# A helical minibinder against bacteriohemerythrin

The starting design is an 86-residue minibinder that lays its first two helices across a patch of helix and loop on bacteriohemerythrin from an uncultured Anaeromusa species. Every structure and every effect on binding described here is computed, not measured.

Target sequence: MMKMAFMEWCDKYMLGLKEVDEQHEQLFDIVNQLHQAVVEGADQSVVGAILDDLIDYTVDHFATEERLFLAQEYPQYEEHKKEHDLLTQQALEIQEKFRAKEITVTFELLDFLSDWLKNHTTDSDLKYAQFSAISKS

Starting binder: MSISERLKELVERVYEAYQKSGSEEYREEFLALYEQKQMAQEMFSESLEEGGEDQEEIEEIYEEAQQFMFSEFERLLERMEAALNQ

The predicted pose of the binder on its target:
């Protein structure tokens, strides 16, 4: 049977920045992999590997965005970076607790990640994309 | 607490119970209900995005769907908890 994706990638998330758009789509995919593994009751080693991939990719993605911000002297760099730093801190804490077997990946956590990624892409990243487009014109 | 929030919490409890049971039957039942819940949520979201003057009716239909899903998950949880306590 065809299953609906937990996070459906579509045009409303497209910012028009090739590298960023590709990385956002990949983030959606990794979150979908994590969600599917959890829902199907996959072994904790499998869930943990996907969680590690998600966190690693997220950190690398934030580094990519921050490099672009600095290159273009994006005026809202500090505010945007604070959002990145907060999520990174939360993600690393979750990873540590998961490895220590103190927590599991819950549906509440999956909803948080989904909401965060959707909101960040359509608000903070959109503001950067709009700045970048104006700067190029 | 809204029905949406109550449903999320109940789904988590049902999930934890099915994990503890190790039962393939309960796994299949959970997955079927969970997929129905996700489908209803997607249909609701698509209906709201289309807009129109019947937004209040759409919200009422979705609330009724959530109440139905809540009762189905509740029944499943009761069955699983009874089995785990044997």
């Amino acid at each position: 049977m065809m299953k609906m994706a937990f996070m459906e990638w579509c045009d409303k998330y497209m910012l028009g920045l090739k590298e960023v758009d590709e990385q956002h789509e990949q983030l959606f995919d990794i979150v979908n992999q994590l969600h599917q593994a959890v829902v199907e009751g996959a072994d904790q080693s499998v869930v943990g590997a996907i969680l590690d991939d998600l966190i690693d990719y997220t950190v690398d993605h934030f580094a990519t965005e921050e490099r672009l911000f600095l290159a273009q002297e994006y005026p809202q760099y500090e505010e945007h970076k604070k959002e990145h730093d907060l999520l990174t801190q939360q993600a690393l804490e979750i990873q540590e607790k998961f490895r220590a077997k103190e927590i599991t990946v819950t549906f509440e956590l999956l909803d948080f990640l989904s909401d965060w990624l959707k909101n960040h892409t359509t608000d903070s990243d959109l503001k950067y994309a709009q700045f970048s487009a104006i700067s190029k014109s | 607490m809204s029905i949406s929030e109550r449903l999320k919490e109940l789904v988590e409890r049902v999930y934890e119970a099915y994990q503890k049971s190790g039962s393939e039957e309960y796994r299949e039942e959970f997955l079927a209900l969970y997929e129905q819940k996700q489908m209803a949520q997607e249909m609701f979201s698509e209906s709201l995005e289309e807009g129109g003057e019947d937004q209040e009716e759409i919200e009422e239909i979705y609330e009724e769907a959530q109440q139905f899903m809540f009762s189905e998950f509740e029944r499943l949880l009761e069955r699983m908890e009874a089995a785990l306590n044997q």

From binder helix 1, K8 forms a salt bridge with target D111, while E12, Y15 and Y18 hydrogen-bond to the target backbone. From helix 2, F30, L31 and Y34 join Y15 around a hydrophobic patch formed by target V39 and F107, and R27 reaches the backbone of target E40. Farther along, binder E42 rests on target M4, and binder E49 pairs with target K12.

## Around target V39 and F107

Round 1 makes Q19->N in helix 1, where the glutamine only grazes target G41. Binding drops sharply, per the model, and the variant cannot be placed reliably. So slight a contact hardly explains this; asparagine's poorer fit to a helix may contribute.

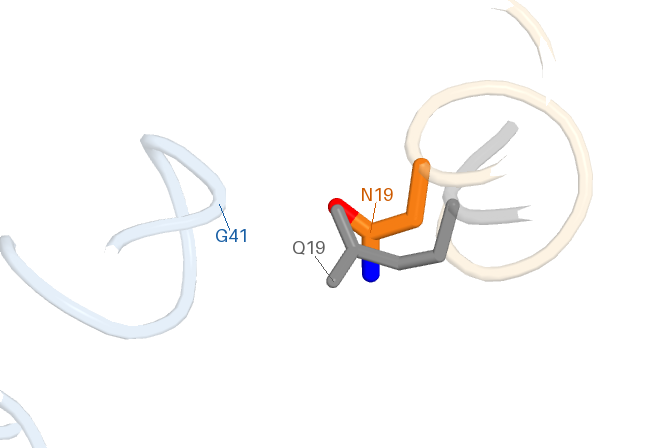
Binder Q19->N near target G41, with the old side chain gray, the new one orange and target residues blue. Each close-up shows one of several predicted models, with close polar atoms joined by dashes; only those that persist from model to model count as bonds in the text.

Round 2 makes Y15->W. This binder tyrosine hydrogen-bonds to the backbone of target V38 and lies against V38, V39 and F107. The variant is predicted to engage about as strongly as the current lead, still the starting design, and is not kept. Tryptophan retains V39 and F107, but the binder shifts. Its Y18 loses its backbone bonds, and target D111 trades binder K8 for Y34 and K37, so gains and losses plausibly cancel.

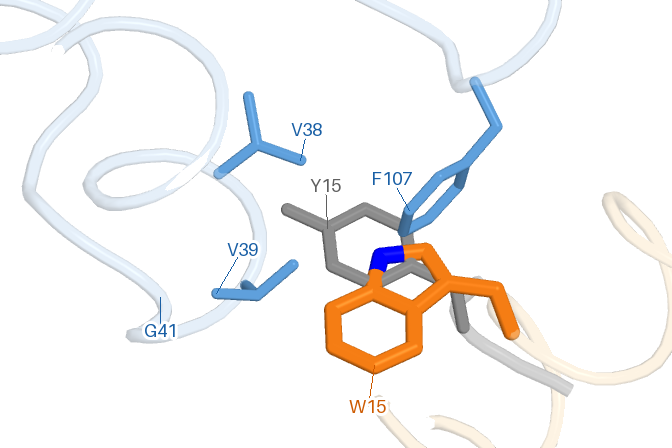
Binder Y15->W with target V38, V39, G41 and F107.

Round 3 makes Y34->I in helix 2, replacing a ring that hydrogen-bonds to target H35 and contacts H35, V39 and F107. Modelling suggests a large loss of affinity, with no dependable pose. Isoleucine lacks the hydroxyl and is probably too short to span the patch.

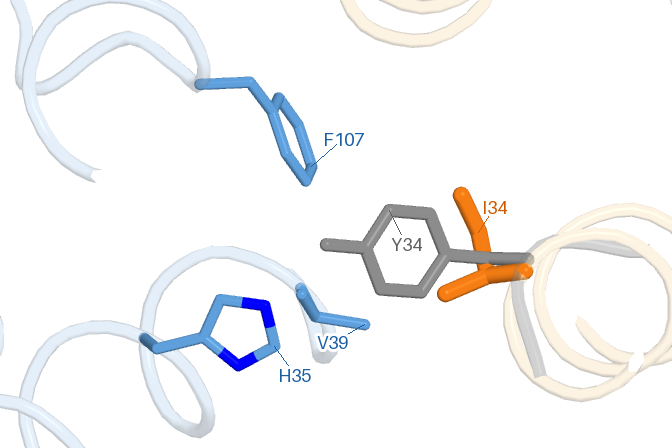
Binder Y34->I, overlaid on the earlier pose, with target H35, V39 and F107.

Round 4 combines E12->K, E35->V and E49->D. Binder E12 lies against target F107 and bonds to its backbone, E35 brushes target K3, and E49 pairs with target K12. Through these mutations, predicted affinity falls steeply, and no clear placement emerges. A lost backbone bond or a shortened reach to the target lysine could matter, but the effects cannot be separated.

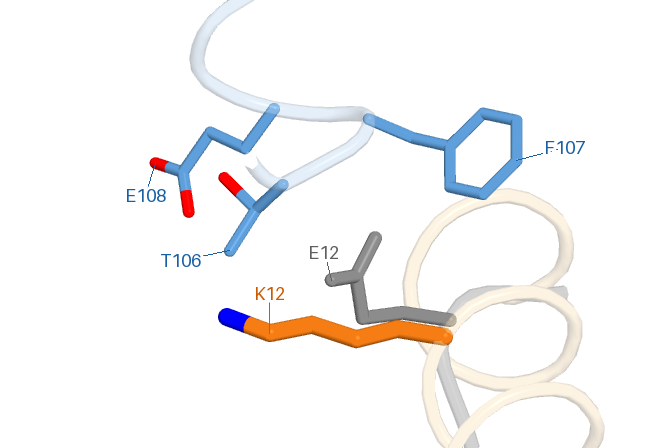
Binder E12->K, overlaid on the earlier pose, with target T106, F107 and E108.

Round 5 makes Y18->R in helix 1, where the tyrosine hydrogen-bonds to the backbone of target V39 and G41. The result is a predicted affinity loss, with an uncertain pose. Arginine can also donate hydrogen bonds, but its flexible chain may hold this backbone less well.

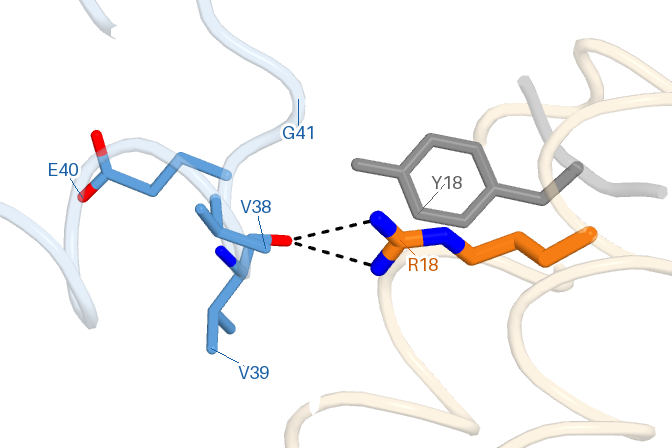
Binder Y18->R with target V38, V39, E40 and G41.

Round 6 makes Y15->S, returning to the binder ring that covers target V38, V39 and F107. Basically, this pushes predicted binding downward, and the complex is poorly defined. Since tryptophan is tolerated without the V38 hydrogen bond, aromatic bulk seems to be what serine is missing.

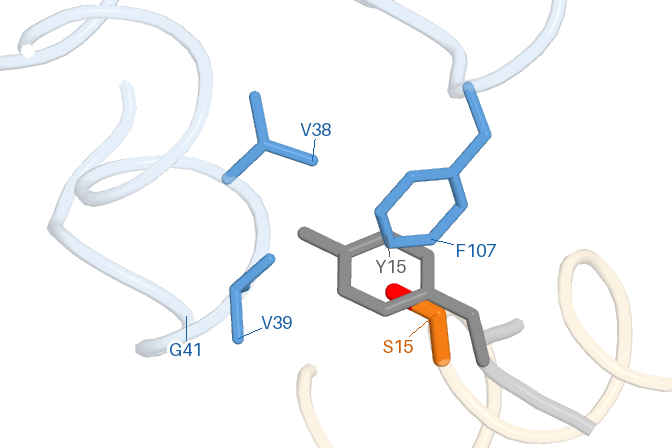
Binder Y15->S with target V38, V39, G41 and F107.

## Helix 2 and its neighbours

Round 7 makes F44->H, at a binder position with no persistent target contact. Binding drops, per the model, and the docking becomes unclear. The contacts offer no explanation, though the phenylalanine might support the binder's own fold.

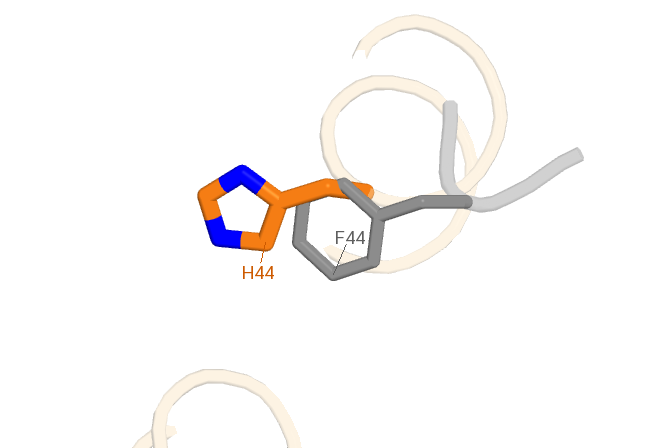
Binder F44->H, with no target residue near enough to draw.

Round 8 makes F30->M, where the binder's ring leans on target F107. The variant is predicted to engage far less strongly than the current lead and has no trustworthy pose. Methionine is hydrophobic too, so the ring's flat, rigid shape probably matters.

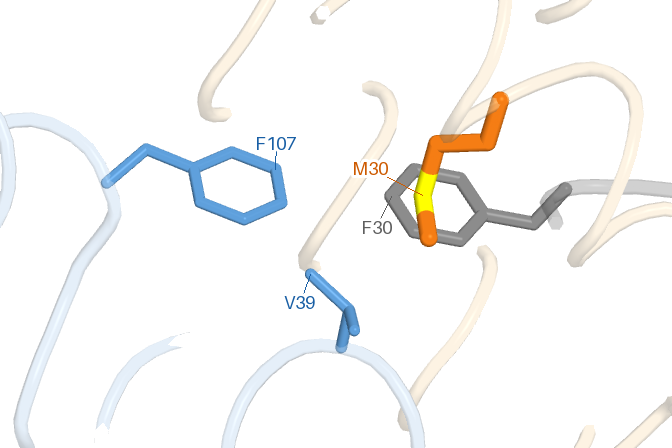
Binder F30->M with target V39 and F107.

Round 9 combines E12->I, L31->A and E35->R. Binder E12 bonds to the backbone of target F107, L31 sits against target V39, and E35 skims target K3. Modelling suggests that the binder loses much of its affinity, and its position is unresolved. Isoleucine cannot make a side-chain hydrogen bond and alanine offers less hydrophobic surface, but no single mutation can be blamed.

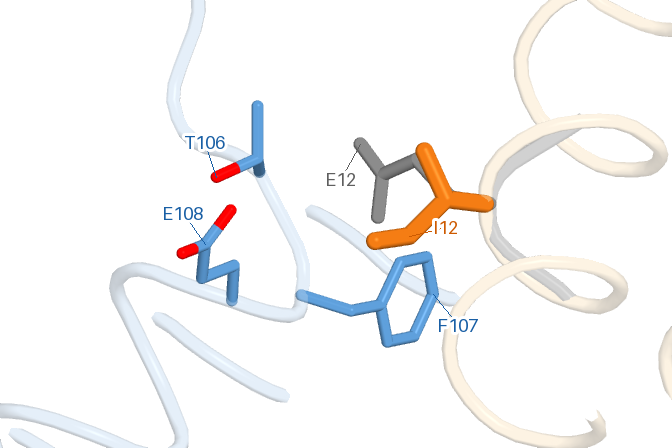
Binder E12->I, overlaid on the earlier pose, with target T106, F107 and E108.

Round 10 makes R27->F, replacing the binder arginine that bonds to the backbone of target E40. With this change, predicted affinity falls a long way, leaving no credible pose. Phenylalanine has neither a side-chain donor nor a positive charge, and likely suits this acidic spot poorly.

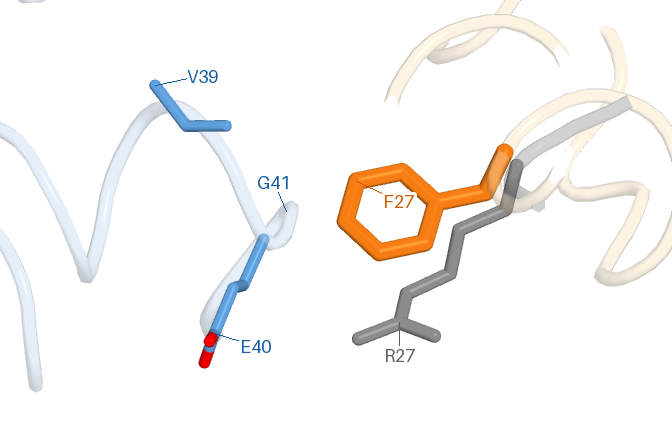
Binder R27->F, overlaid on the earlier pose, with target V39, E40 and G41.

## Beside the target's N-terminal loop

Round 11 makes E35->Q in helix 2, where the glutamate only just reaches target K3. The prediction is an affinity loss, without a settled placement. Glutamine keeps the size and removes the charge, which suggests that attraction to the lysine counts even without close contact.

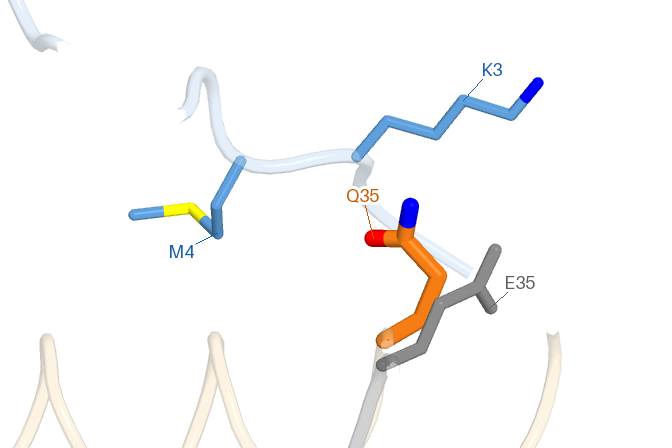
Binder E35->Q with target K3 and M4.

Round 12 makes Q38->L, a turn farther along, where the glutamine lightly brushes target F6. This pushes predicted binding strongly upward, and the variant becomes the current lead. L38 settles against target M4. Binder Y34 and E35 now touch target M2, and E35 bonds to the backbone of target K3, although binder E12 loses its bond to target F107. Leucine probably gives the loop's hydrophobic side chains a better resting place than a polar amide does.

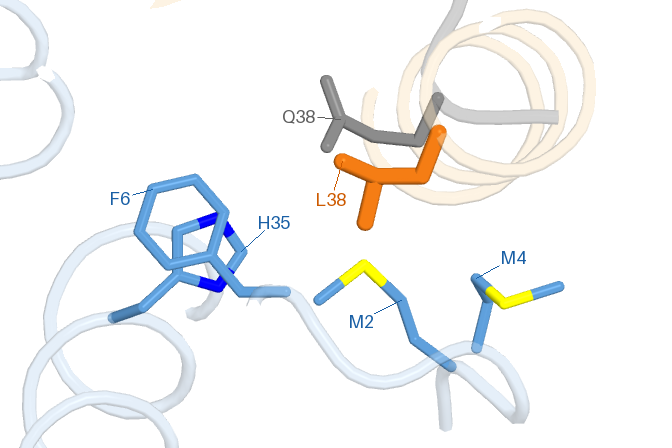
Binder Q38->L with target M2, M4, F6 and H35.

Round 13 combines K8->M, E12->R and Y34->W. Binder K8 pairs with target D111, E12 touches target F107, and Y34 sits among target M2, H35, V39 and F107, bonding to H35. Binding drops heavily, per the model, and no reliable complex results. The missing salt bridge, the reversed charge or crowding by the larger ring could each contribute.

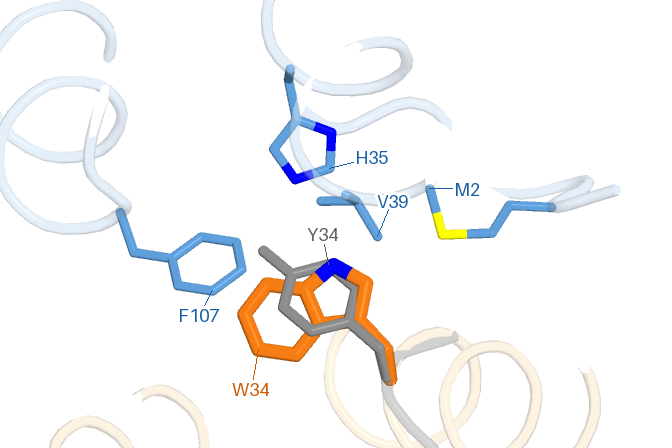
Binder Y34->W, overlaid on the earlier pose, with target M2, H35, V39 and F107.

Round 14 makes E42->N in helix 2, where the glutamate rests on target M4. The variant is predicted to engage more strongly than the current lead and replaces it. N42 keeps the M4 contact and adds hydrogen bonds to target E8 and the backbone of target A5. A neutral amide can donate to E8 where an acid would be repelled, which likely explains the gain.

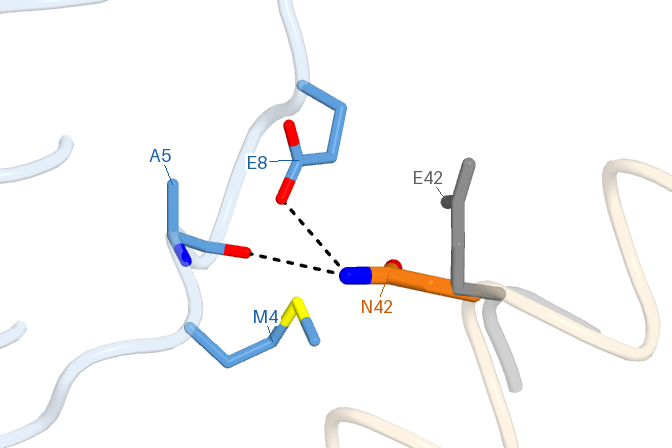
Binder E42->N with target M4, A5 and E8.

## Across both binding helices

Round 15 combines K8->R, E12->Q and S45->E. In helix 1, K8 pairs with target D111 and E12 touches target F107; in helix 2, S45 has no lasting partner. Modelling suggests a gain in affinity, and all three mutations pass into the current lead.

R8 keeps the salt bridge and lies along target F107, E108 and D111. Q12 contacts target T106 and F107 and restores the bond to the F107 backbone, while E45 pairs with target K118. Binder V11 and F30 also pick up contact with F107 relative to the previous lead, and binder M39 leaves target M4. Better matching of charges and hydrogen bonds is a plausible cause, though the credit belongs to the set.

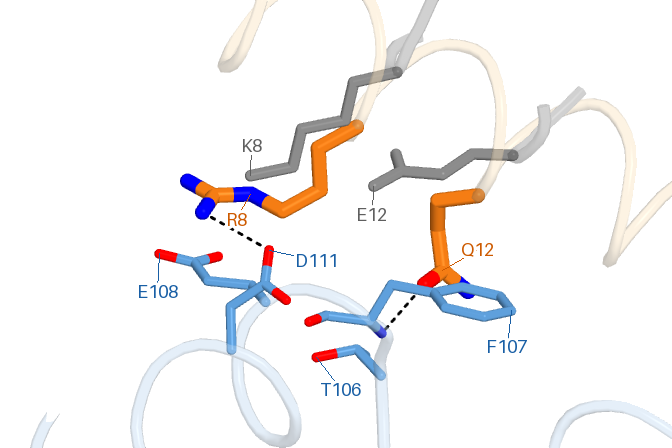
Binder K8->R and E12->Q with target T106, F107, E108 and D111.

Round 16 combines Y18->R, Q19->I and E46->R. Binder Y18 bonds to the backbone of target V39 and G41, Q19 grazes G41, and E46 has no regular target contact. Through these mutations, predicted affinity holds about steady, and the current lead stays. R18 keeps only the V39 bond, I19 still just reaches G41, and R46 forms a salt bridge with target E8. That bridge may offset the cost Y18->R shows in round 5, but the background differs too.

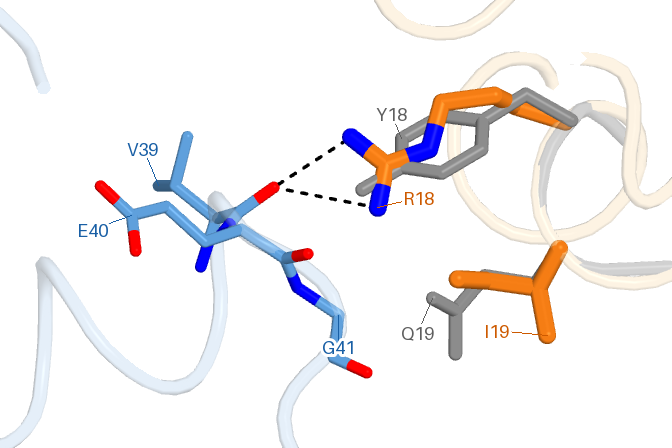
Binder Y18->R and Q19->I with target V39, E40 and G41.

Round 17 combines R27->Q, F30->E and L38->I in helix 2. R27 bonds to the backbone of target E40, F30 meets target F107, and L38 now nestles among target M2, M4 and F6. The outcome is a large predicted affinity loss, with no convincing pose. A charge beside F107 is a likely culprit, although the shorter donor and the differently branched isoleucine may also hurt.

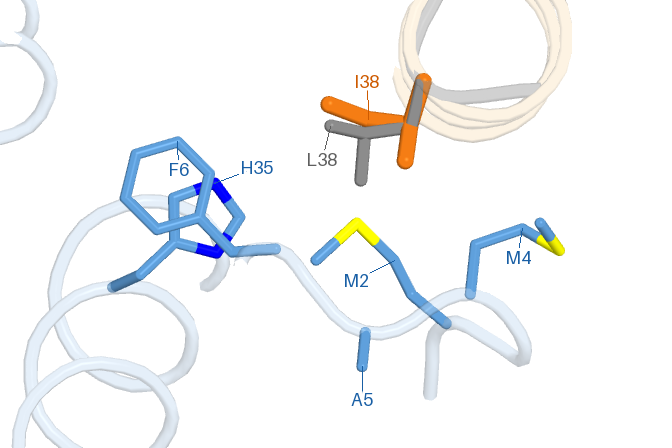
Binder L38->I, overlaid on the earlier pose, with target M2, M4, A5, F6 and H35.

## The whole interface

The best design is the lead from round 15, carrying K8->R, E12->Q, Q38->L, E42->N and S45->E. It is predicted to bind far better than the start, and its interface is modelled with confidence.

Final binder: MSISERLRELVQRVYEAYQKSGSEEYREEFLALYEQKLMAQNMFEESLEEGGEDQEEIEEIYEEAQQFMFSEFERLLERMEAALNQ

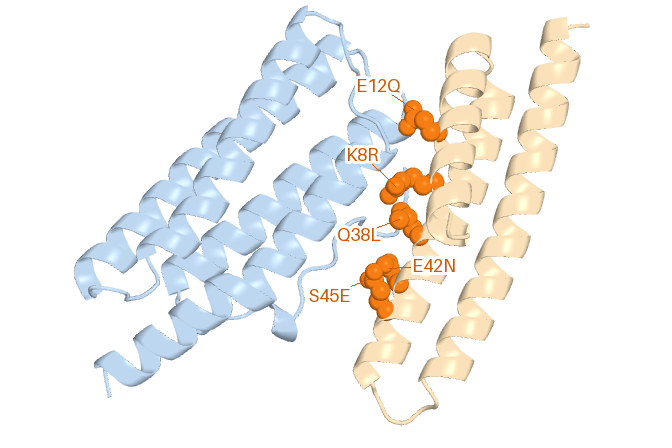
The final complex, with the target pale blue, the binder pale orange and side chains that differ from the start as orange spheres.

The predictions favor an aromatic centre around target V39 and F107: a large ring at binder position 15, phenylalanine at 30, and a tyrosine at 34 that also bonds to target H35, with L31 alongside. They favor leucine at binder 38 against target M2, M4 and F6, the largest predicted gain from a single mutation.

Around that centre, they favor hydrogen bonds to the target backbone from binder Y18 and R27, an acid at 35 near target K3, and a small amide at 42 near target E8. Binder R8, Q12 and E45 are supported as a group, facing target D111, the F107 backbone and K118, while binder E49 keeps its pairing with target K12.

They argue against replacing the central rings with smaller or more flexible side chains, removing the donor at binder 27 or neutralizing the acid at 35. Positions with little or no target contact also deserve care, since Q19->N and F44->H both cost predicted affinity.